Client: My target is a transcriptional repressor from Micromonosporaceae: MTRTVTRRETAFDPAARAVWAWTKLDAIGSRHTIARSLVIDILAAVDGHLSVTEIHERVAATRPEINLSTVHRTVTFLVEHGVAHVLPWPGEGRYGLNDHPHHHAVCDTCGSISEIDAETLSTAVSAAEESSGFTLGDAGVALFGRCPACRGETRH

My starting design is a 63-residue minibinder: DPIRDRYEKALPKVEEKAGDDPEYVLDFKLLFEYLYPKIKANPGSPALRMQFLMMIDWGVNGN

Predicted complex (target, then binder):
Amino acid sequence: MTRTVTRRETAFDPAARAVWAWTKLDAIGSRHTIARSLVIDILAAVDGHLSVTEIHERVAATRPEINLSTVHRTVTFLVEHGVAHVLPWPGEGRYGLNDHPHHHAVCDTCGSISEIDAETLSTAVSAAEESSGFTLGDAGVALFGRCPACRGETRH
Amino acid sequence: DPIRDRYEKALPKVEEKAGDDPEYVLDFKLLFEYLYPKIKANPGSPALRMQFLMMIDWGVNGN
């Protein structure tokens, strides 16, 4: 079945994603620190989203002295300045970079997350904005459902 | 080694920019030690070169 042919067919480049993030931070005069560099690179290298705990585990592999609270402040800073977004559901919030417009499908059962290119939902998002009067999707829209692993599994 | 040479040329300017902030220089040195091996592993990466130049610019000019 080749229904969903393309979500991420090309050029995943962690270094380019990190450059995008630093371009945003330099525009606001942000200080370069090792904690910010590690968190940005970790998020840039992952095709998805990570909790603060998961980010900290990866930071600690390089810099064990950087504690969980430093990582939490760092991702909060990134979200405040539009470099990252948080998906607060379910459980711990999960963070991803904003280097391209995208939305998320979240599995209600297992919590797995999949990206949806913003263009795929652009008409629906525009219609929702028109109907509600809200501006939507600055940090991405989350849609809740069931992932492939959770939805079709039975005695078939 | 042009990457290390560039770093070493920048360092006195970073020290001057730091003034009474010793962590400013420490941060710059730690960032170089973090970024340099990544560049050496992928010397043809334009994005890594850009990250390095952005680090140098921040260190010398501040933000």

How does it sit?

Consultant: Every structure and outcome I describe is a computed prediction, plausible but unconfirmed by measurement. On the binder's second helix, Leu31 lies against target His32, Thr33 and Ile34, while Tyr34 covers target Ile34, Ser37 and Leu38 and hydrogen-bonds to target Asp41. On its third helix, Ala47, Leu48, Met50 and Met54 follow the target helix from Ala15 to Thr23, and Trp58 rests on target Arg31 and His32. Salt bridges join binder Asp21 and Asp27 to target Arg31, and binder Lys38 to target Asp41.

Client: Is the R6I+Y24R variant a gain or a loss for binding?

Consultant: A predicted gain, and it becomes the parent sequence, the base for further edits. Binder position 6, on the first helix, has no lasting target contact either way, and position 24 only grazes target Arg31 before and after. The contacts don't explain the gain.

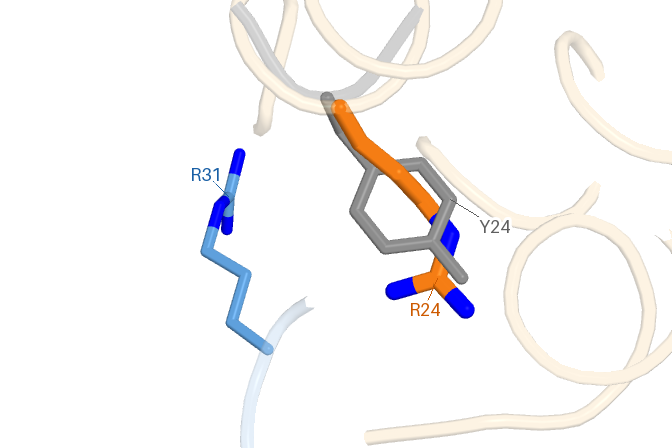
Y24R beside target Arg31, with the old side chain gray, the new one orange and the target blue. In every panel, a dashed line is a polar contact in that particular model; the discussion ignores those that don't recur across predictions.

Client: Is L30A+W58R enhancing, neutral or detrimental for affinity?

Consultant: Strongly detrimental, as modelled. Binder Ala30 still touches target Ile34, as the leucine does. Arg58 keeps target His32 but trades target Arg31 for Asp26 and Gly29. Replacing a broad ring with a positive charge near that arginine may be costly, though the smaller Ala30 could contribute.

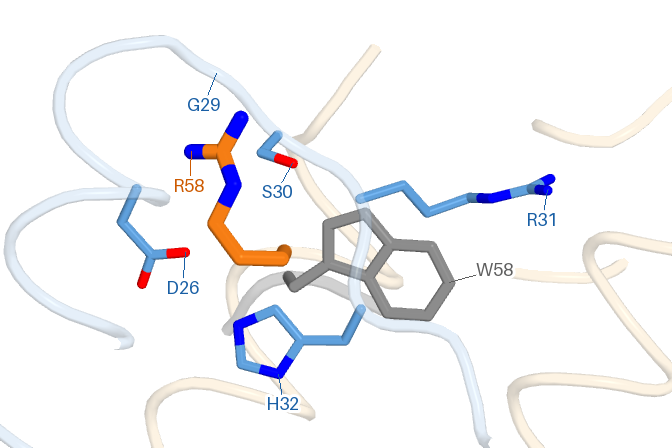
W58R with target Asp26, Gly29, Ser30, Arg31 and His32.

Client: Is binding lower or higher after Q51R?

Consultant: Higher, by prediction, and the edit joins the parent sequence. On the binder's third helix, Gln51 hydrogen-bonds to target Asp41; Arg51 makes a salt bridge there and also leans on target Trp22. Its length and charge probably suit this aromatic and acidic pair, although binder Lys38 loses its own bridge.

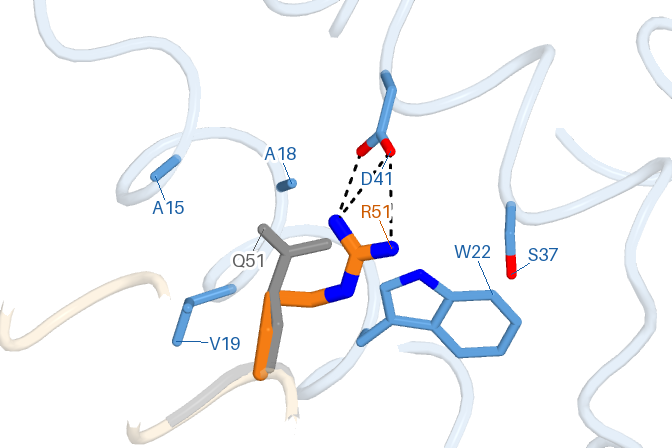
Q51R with target residues including Trp22, Ser37 and Asp41.

Client: With R24W+M54Y, would the binder hold on more firmly?

Consultant: No, far less firmly in the model. Binder position 24 still only brushes target Arg31. Tyr54 keeps the methionine's contacts with target Trp22 and Thr23 and adds a hydrogen bond to the latter, so the contacts offer no clear cause. Perhaps a rigid ring fits less well than a flexible chain.

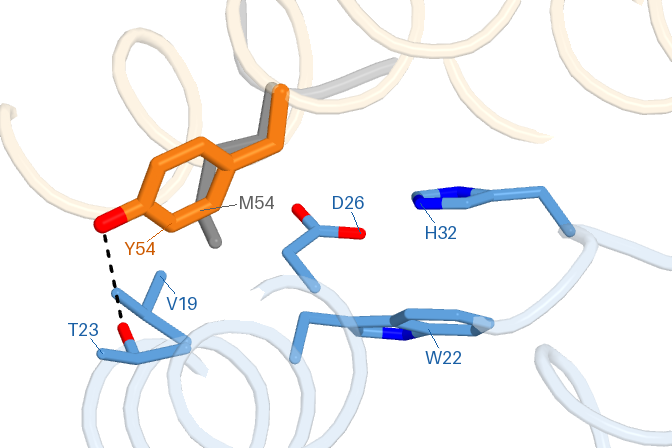
M54Y with target Val19, Trp22, Thr23, Asp26 and His32.

Client: Would you call L31S+A47S a gain or a loss?

Consultant: A computed loss. Binder Ser31 bonds to the backbone of target His32 but gives up the leucine's packing against target His32 and Ile34. Ser47 keeps target Ala15 and loses Ala16. Both edits shed nonpolar contact, and either could be responsible.

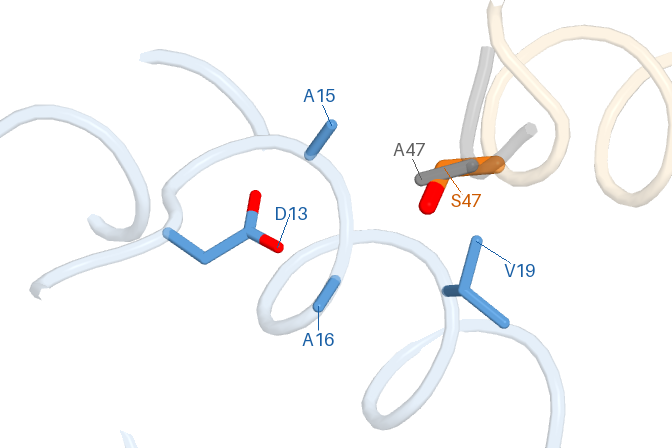
A47S with target Asp13, Ala15, Ala16 and Val19.

Client: How would you classify the effect of A47E on affinity?

Consultant: Neutral, by prediction, so it isn't kept. Binder Glu47 retains target Ala15 and Ala16 and reaches Val19, but brings its negative charge near target Asp13. Extra packing and repulsion may roughly cancel.

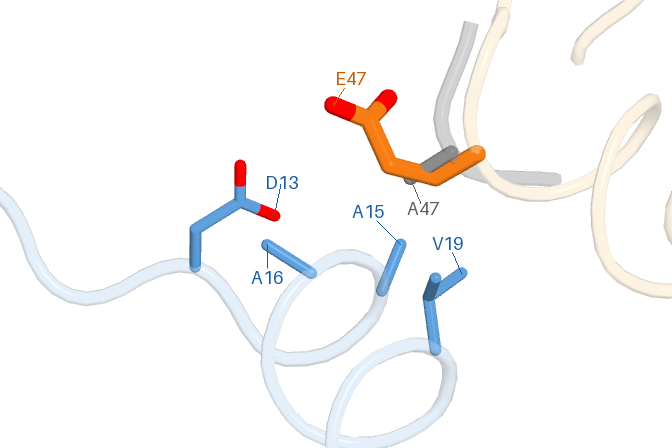
A47E with target Asp13, Ala15, Ala16 and Val19.

Client: Does L31H leave binding lower or higher?

Consultant: Much lower, as computed. Binder His31 hydrogen-bonds to target Ser37 and the His32 backbone, but loses the leucine's contact with target Ile34, and binder Tyr34 comes away from target Ser37. I infer that new polar bonds here cannot replace hydrophobic packing.

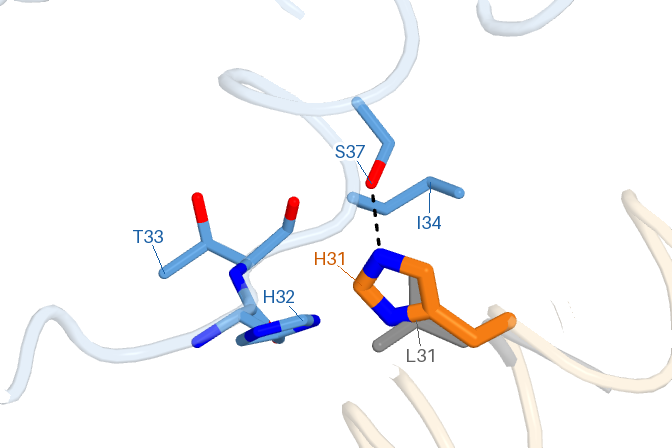
L31H with target His32, Thr33, Ile34 and Ser37.

Client: Would A47E+R51K give a firmer hold?

Consultant: No, a weaker one is expected. Binder Glu47 touches target Ala15 and Val19 but loses Ala16, while Lys51 preserves both the contact with target Trp22 and the bridge to target Asp41. Since A47E alone is neutral, suspicion falls on the lysine or the combination; charge alone seems insufficient.

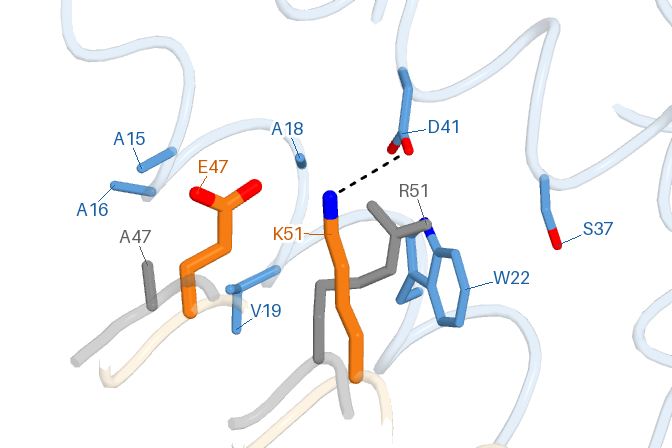
A47E+R51K with target residues including Ala15, Val19, Trp22 and Asp41.

Client: Is D21W+M54N a gain or a loss, in your view?

Consultant: A large predicted loss. In a binder loop, Trp21 forfeits the aspartate's bridge to target Arg31. Binder Asn54, shorter and more polar than methionine, leaves target Trp22 and scarcely reaches Thr23. Either loss could matter.

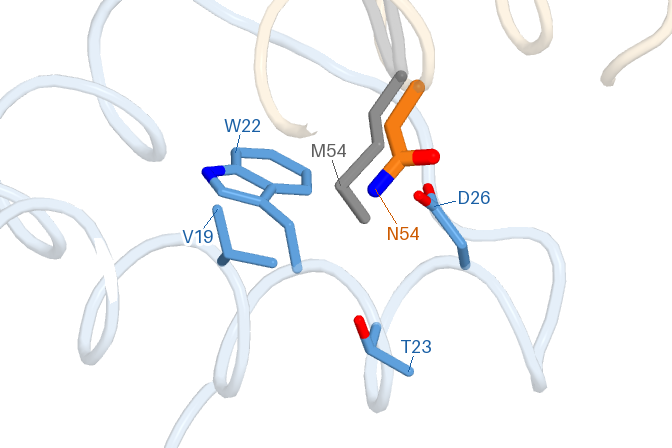
M54N with target Val19, Trp22, Thr23 and Asp26.

Client: Is W58H enhancing, neutral or detrimental?

Consultant: Severely detrimental in the model. Binder His58 still lies against target Arg31 and His32, and even bonds to the backbone of target Ser30. As this is a lone edit, it suggests that the target loop needs tryptophan's larger surface.

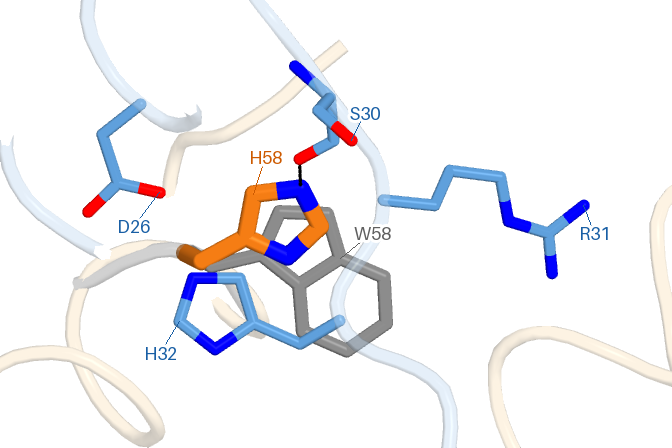
W58H with target Asp26, Ser30, Arg31 and His32.

Client: Is binding lower or higher with Y34F+M54S?

Consultant: Far lower, by prediction. Binder Phe34 keeps the tyrosine's packing but lacks the hydroxyl that bonds to target Asp41. Ser54 exchanges contact with target Trp22 and Thr23 for a hydrogen bond to target Asp26. This variant cannot separate the two costs.

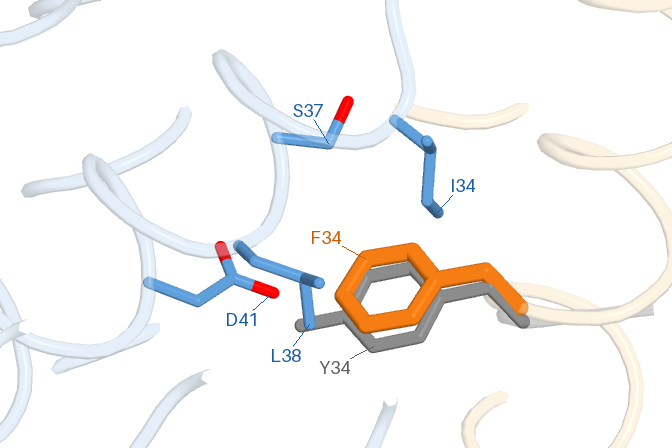
Y34F with target Ile34, Ser37, Leu38 and Asp41.

Client: Would the binder grip more firmly with D21P?

Consultant: No, about as firmly as before, as modelled, and the parent sequence stays. Binder Pro21 loses the bridge to target Arg31, so that bridge looks dispensable. This points toward M54N in the earlier D21W+M54N loss, though tryptophan need not behave like proline.

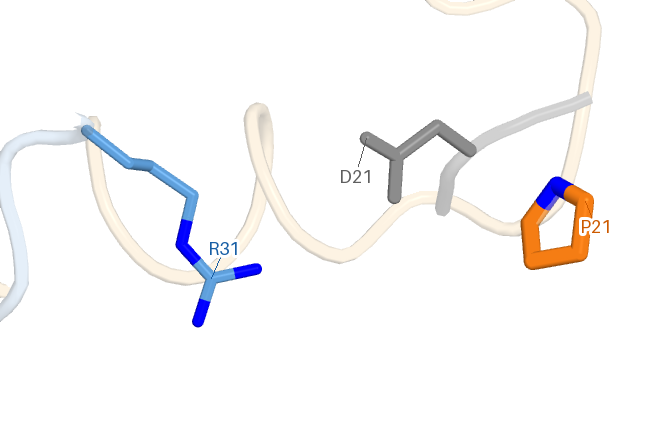
D21P with target Arg31.

Client: Does D27E+M50K come out as a gain or a loss?

Consultant: A computed gain, and both edits enter the parent sequence. On the binder's second helix, Glu27 gives up the aspartate's bridge to target Arg31 to lie against target Thr33 and bond to the Ile34 backbone. Lys50 touches target Val19, as the methionine does. Binder Arg51 now hydrogen-bonds to target His32 and Ser37. Glutamate's extra reach may help, but neither edit is isolated.

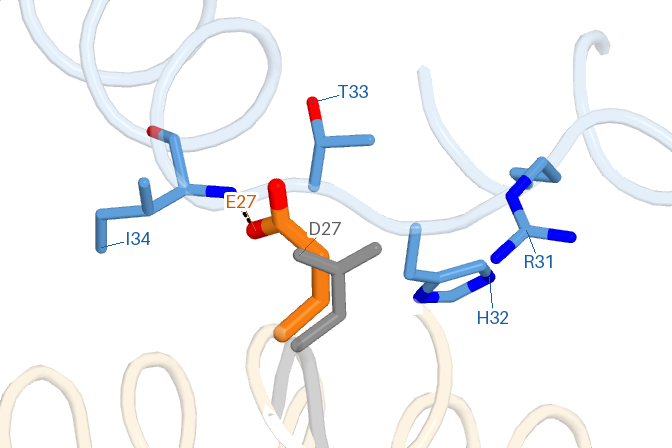
D27E with target Arg31, His32, Thr33 and Ile34.

Client: How does Y34F+R51K classify for affinity?

Consultant: Detrimental, by prediction. Binder Phe34 loses the hydrogen bond to target Asp41. Lys51 bridges to that aspartate, as does binder Lys38, but drops the arginine's contacts with target Trp22, His32 and Ser37. The new salt bridges apparently fail to compensate.

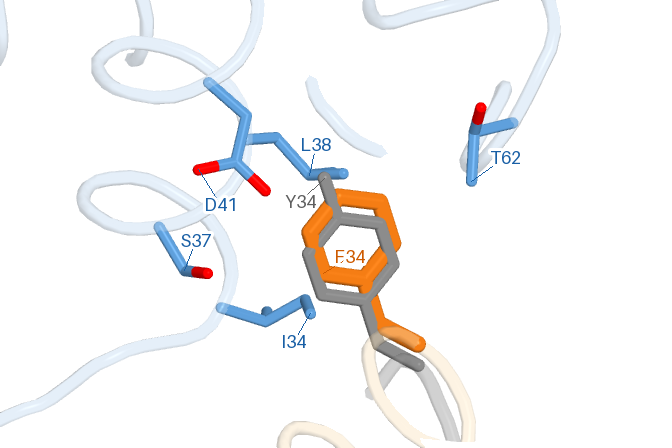
Y34F with target Ile34, Ser37, Leu38, Asp41 and Thr62.

Client: After L48V+R51D, is binding lower or higher?

Consultant: Much lower in the model, and the binder shifts on the target. Val48 no longer reaches target Ala15, and Asp51 merely skims target His32, losing the arginine's packing and hydrogen bonds. A short acid near target Asp41 is plausibly unwelcome, though the valine may share the blame.

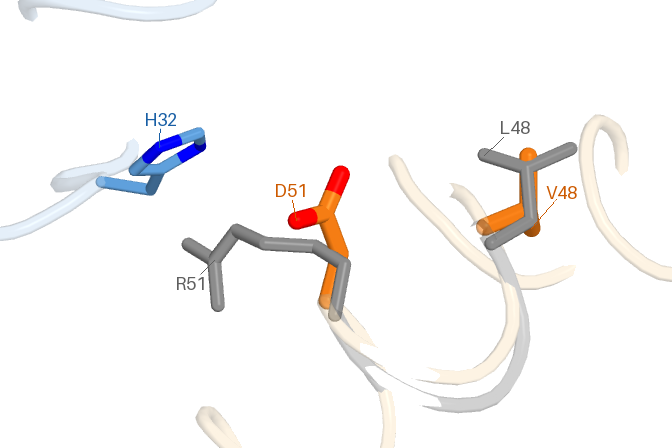
L48V+R51D with target His32, the old binder overlaid on the new pose.

Client: Would D21L+L31I make the hold firmer?

Consultant: No, the expected hold is about the same, so neither edit is kept. Binder Leu21 drops the bridge to target Arg31, while Ile31 matches the leucine's contacts with target His32, Thr33 and Ile34. That fits a need for aliphatic bulk at binder position 31.

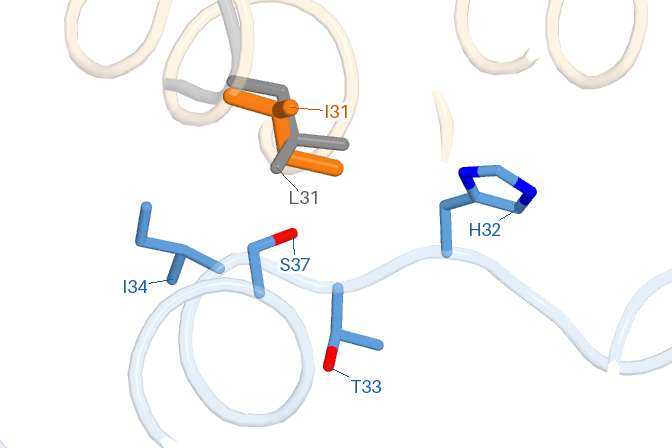
L31I with target His32, Thr33, Ile34 and Ser37.

Client: Is S45N+R51Y a gain or a loss?

Consultant: Neither; a predicted wash, leaving the parent sequence unchanged. In a binder loop, Ser45 hardly meets target Ala15, whereas Asn45 bonds to target Asp13. Tyr51 keeps target Trp22, adds Ala18, and bonds to target Asp41 instead of His32 and Ser37. Tyrosine may stand in for arginine, unless the asparagine masks a cost.

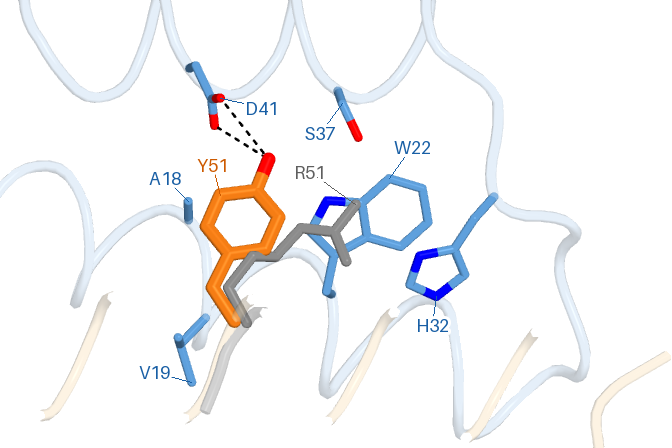
R51Y with target residues including Ala18, Trp22 and Asp41.

Client: Which design is best overall?

Consultant: The one carrying R6I+Y24R+D27E+M50K+Q51R, predicted to be far better than the start, with a confidently modelled interface: DPIRDIYEKALPKVEEKAGDDPERVLEFKLLFEYLYPKIKANPGSPALRKRFLMMIDWGVNGN

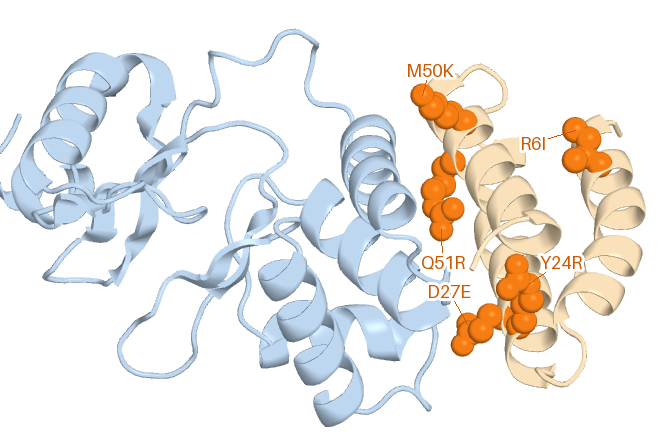
The final complex, target pale blue and binder pale orange, with side chains that differ from the start as orange spheres.

Client: So what does this target want from a binder?

Consultant: The predictions favor tryptophan at binder position 58, against target Arg31 and His32, and leucine or isoleucine at 31, against target His32 to Ile34. At binder position 51 they favor arginine, or possibly tyrosine, which can lie on target Trp22 while making polar bonds nearby.

From paired edits only, they also favor binder Met54 against target Trp22 and Thr23, binder Tyr34 bonding to target Asp41, and binder Glu27 together with Lys50. Binder positions 21 and 47 look more tolerant.

They argue against small or polar replacements at binder positions 31 and 54, a smaller ring at 58, and lysine or aspartate at 51. Above all, avoid trading close packing for an extra hydrogen bond, an exchange that repeatedly accompanies weaker predicted binding here.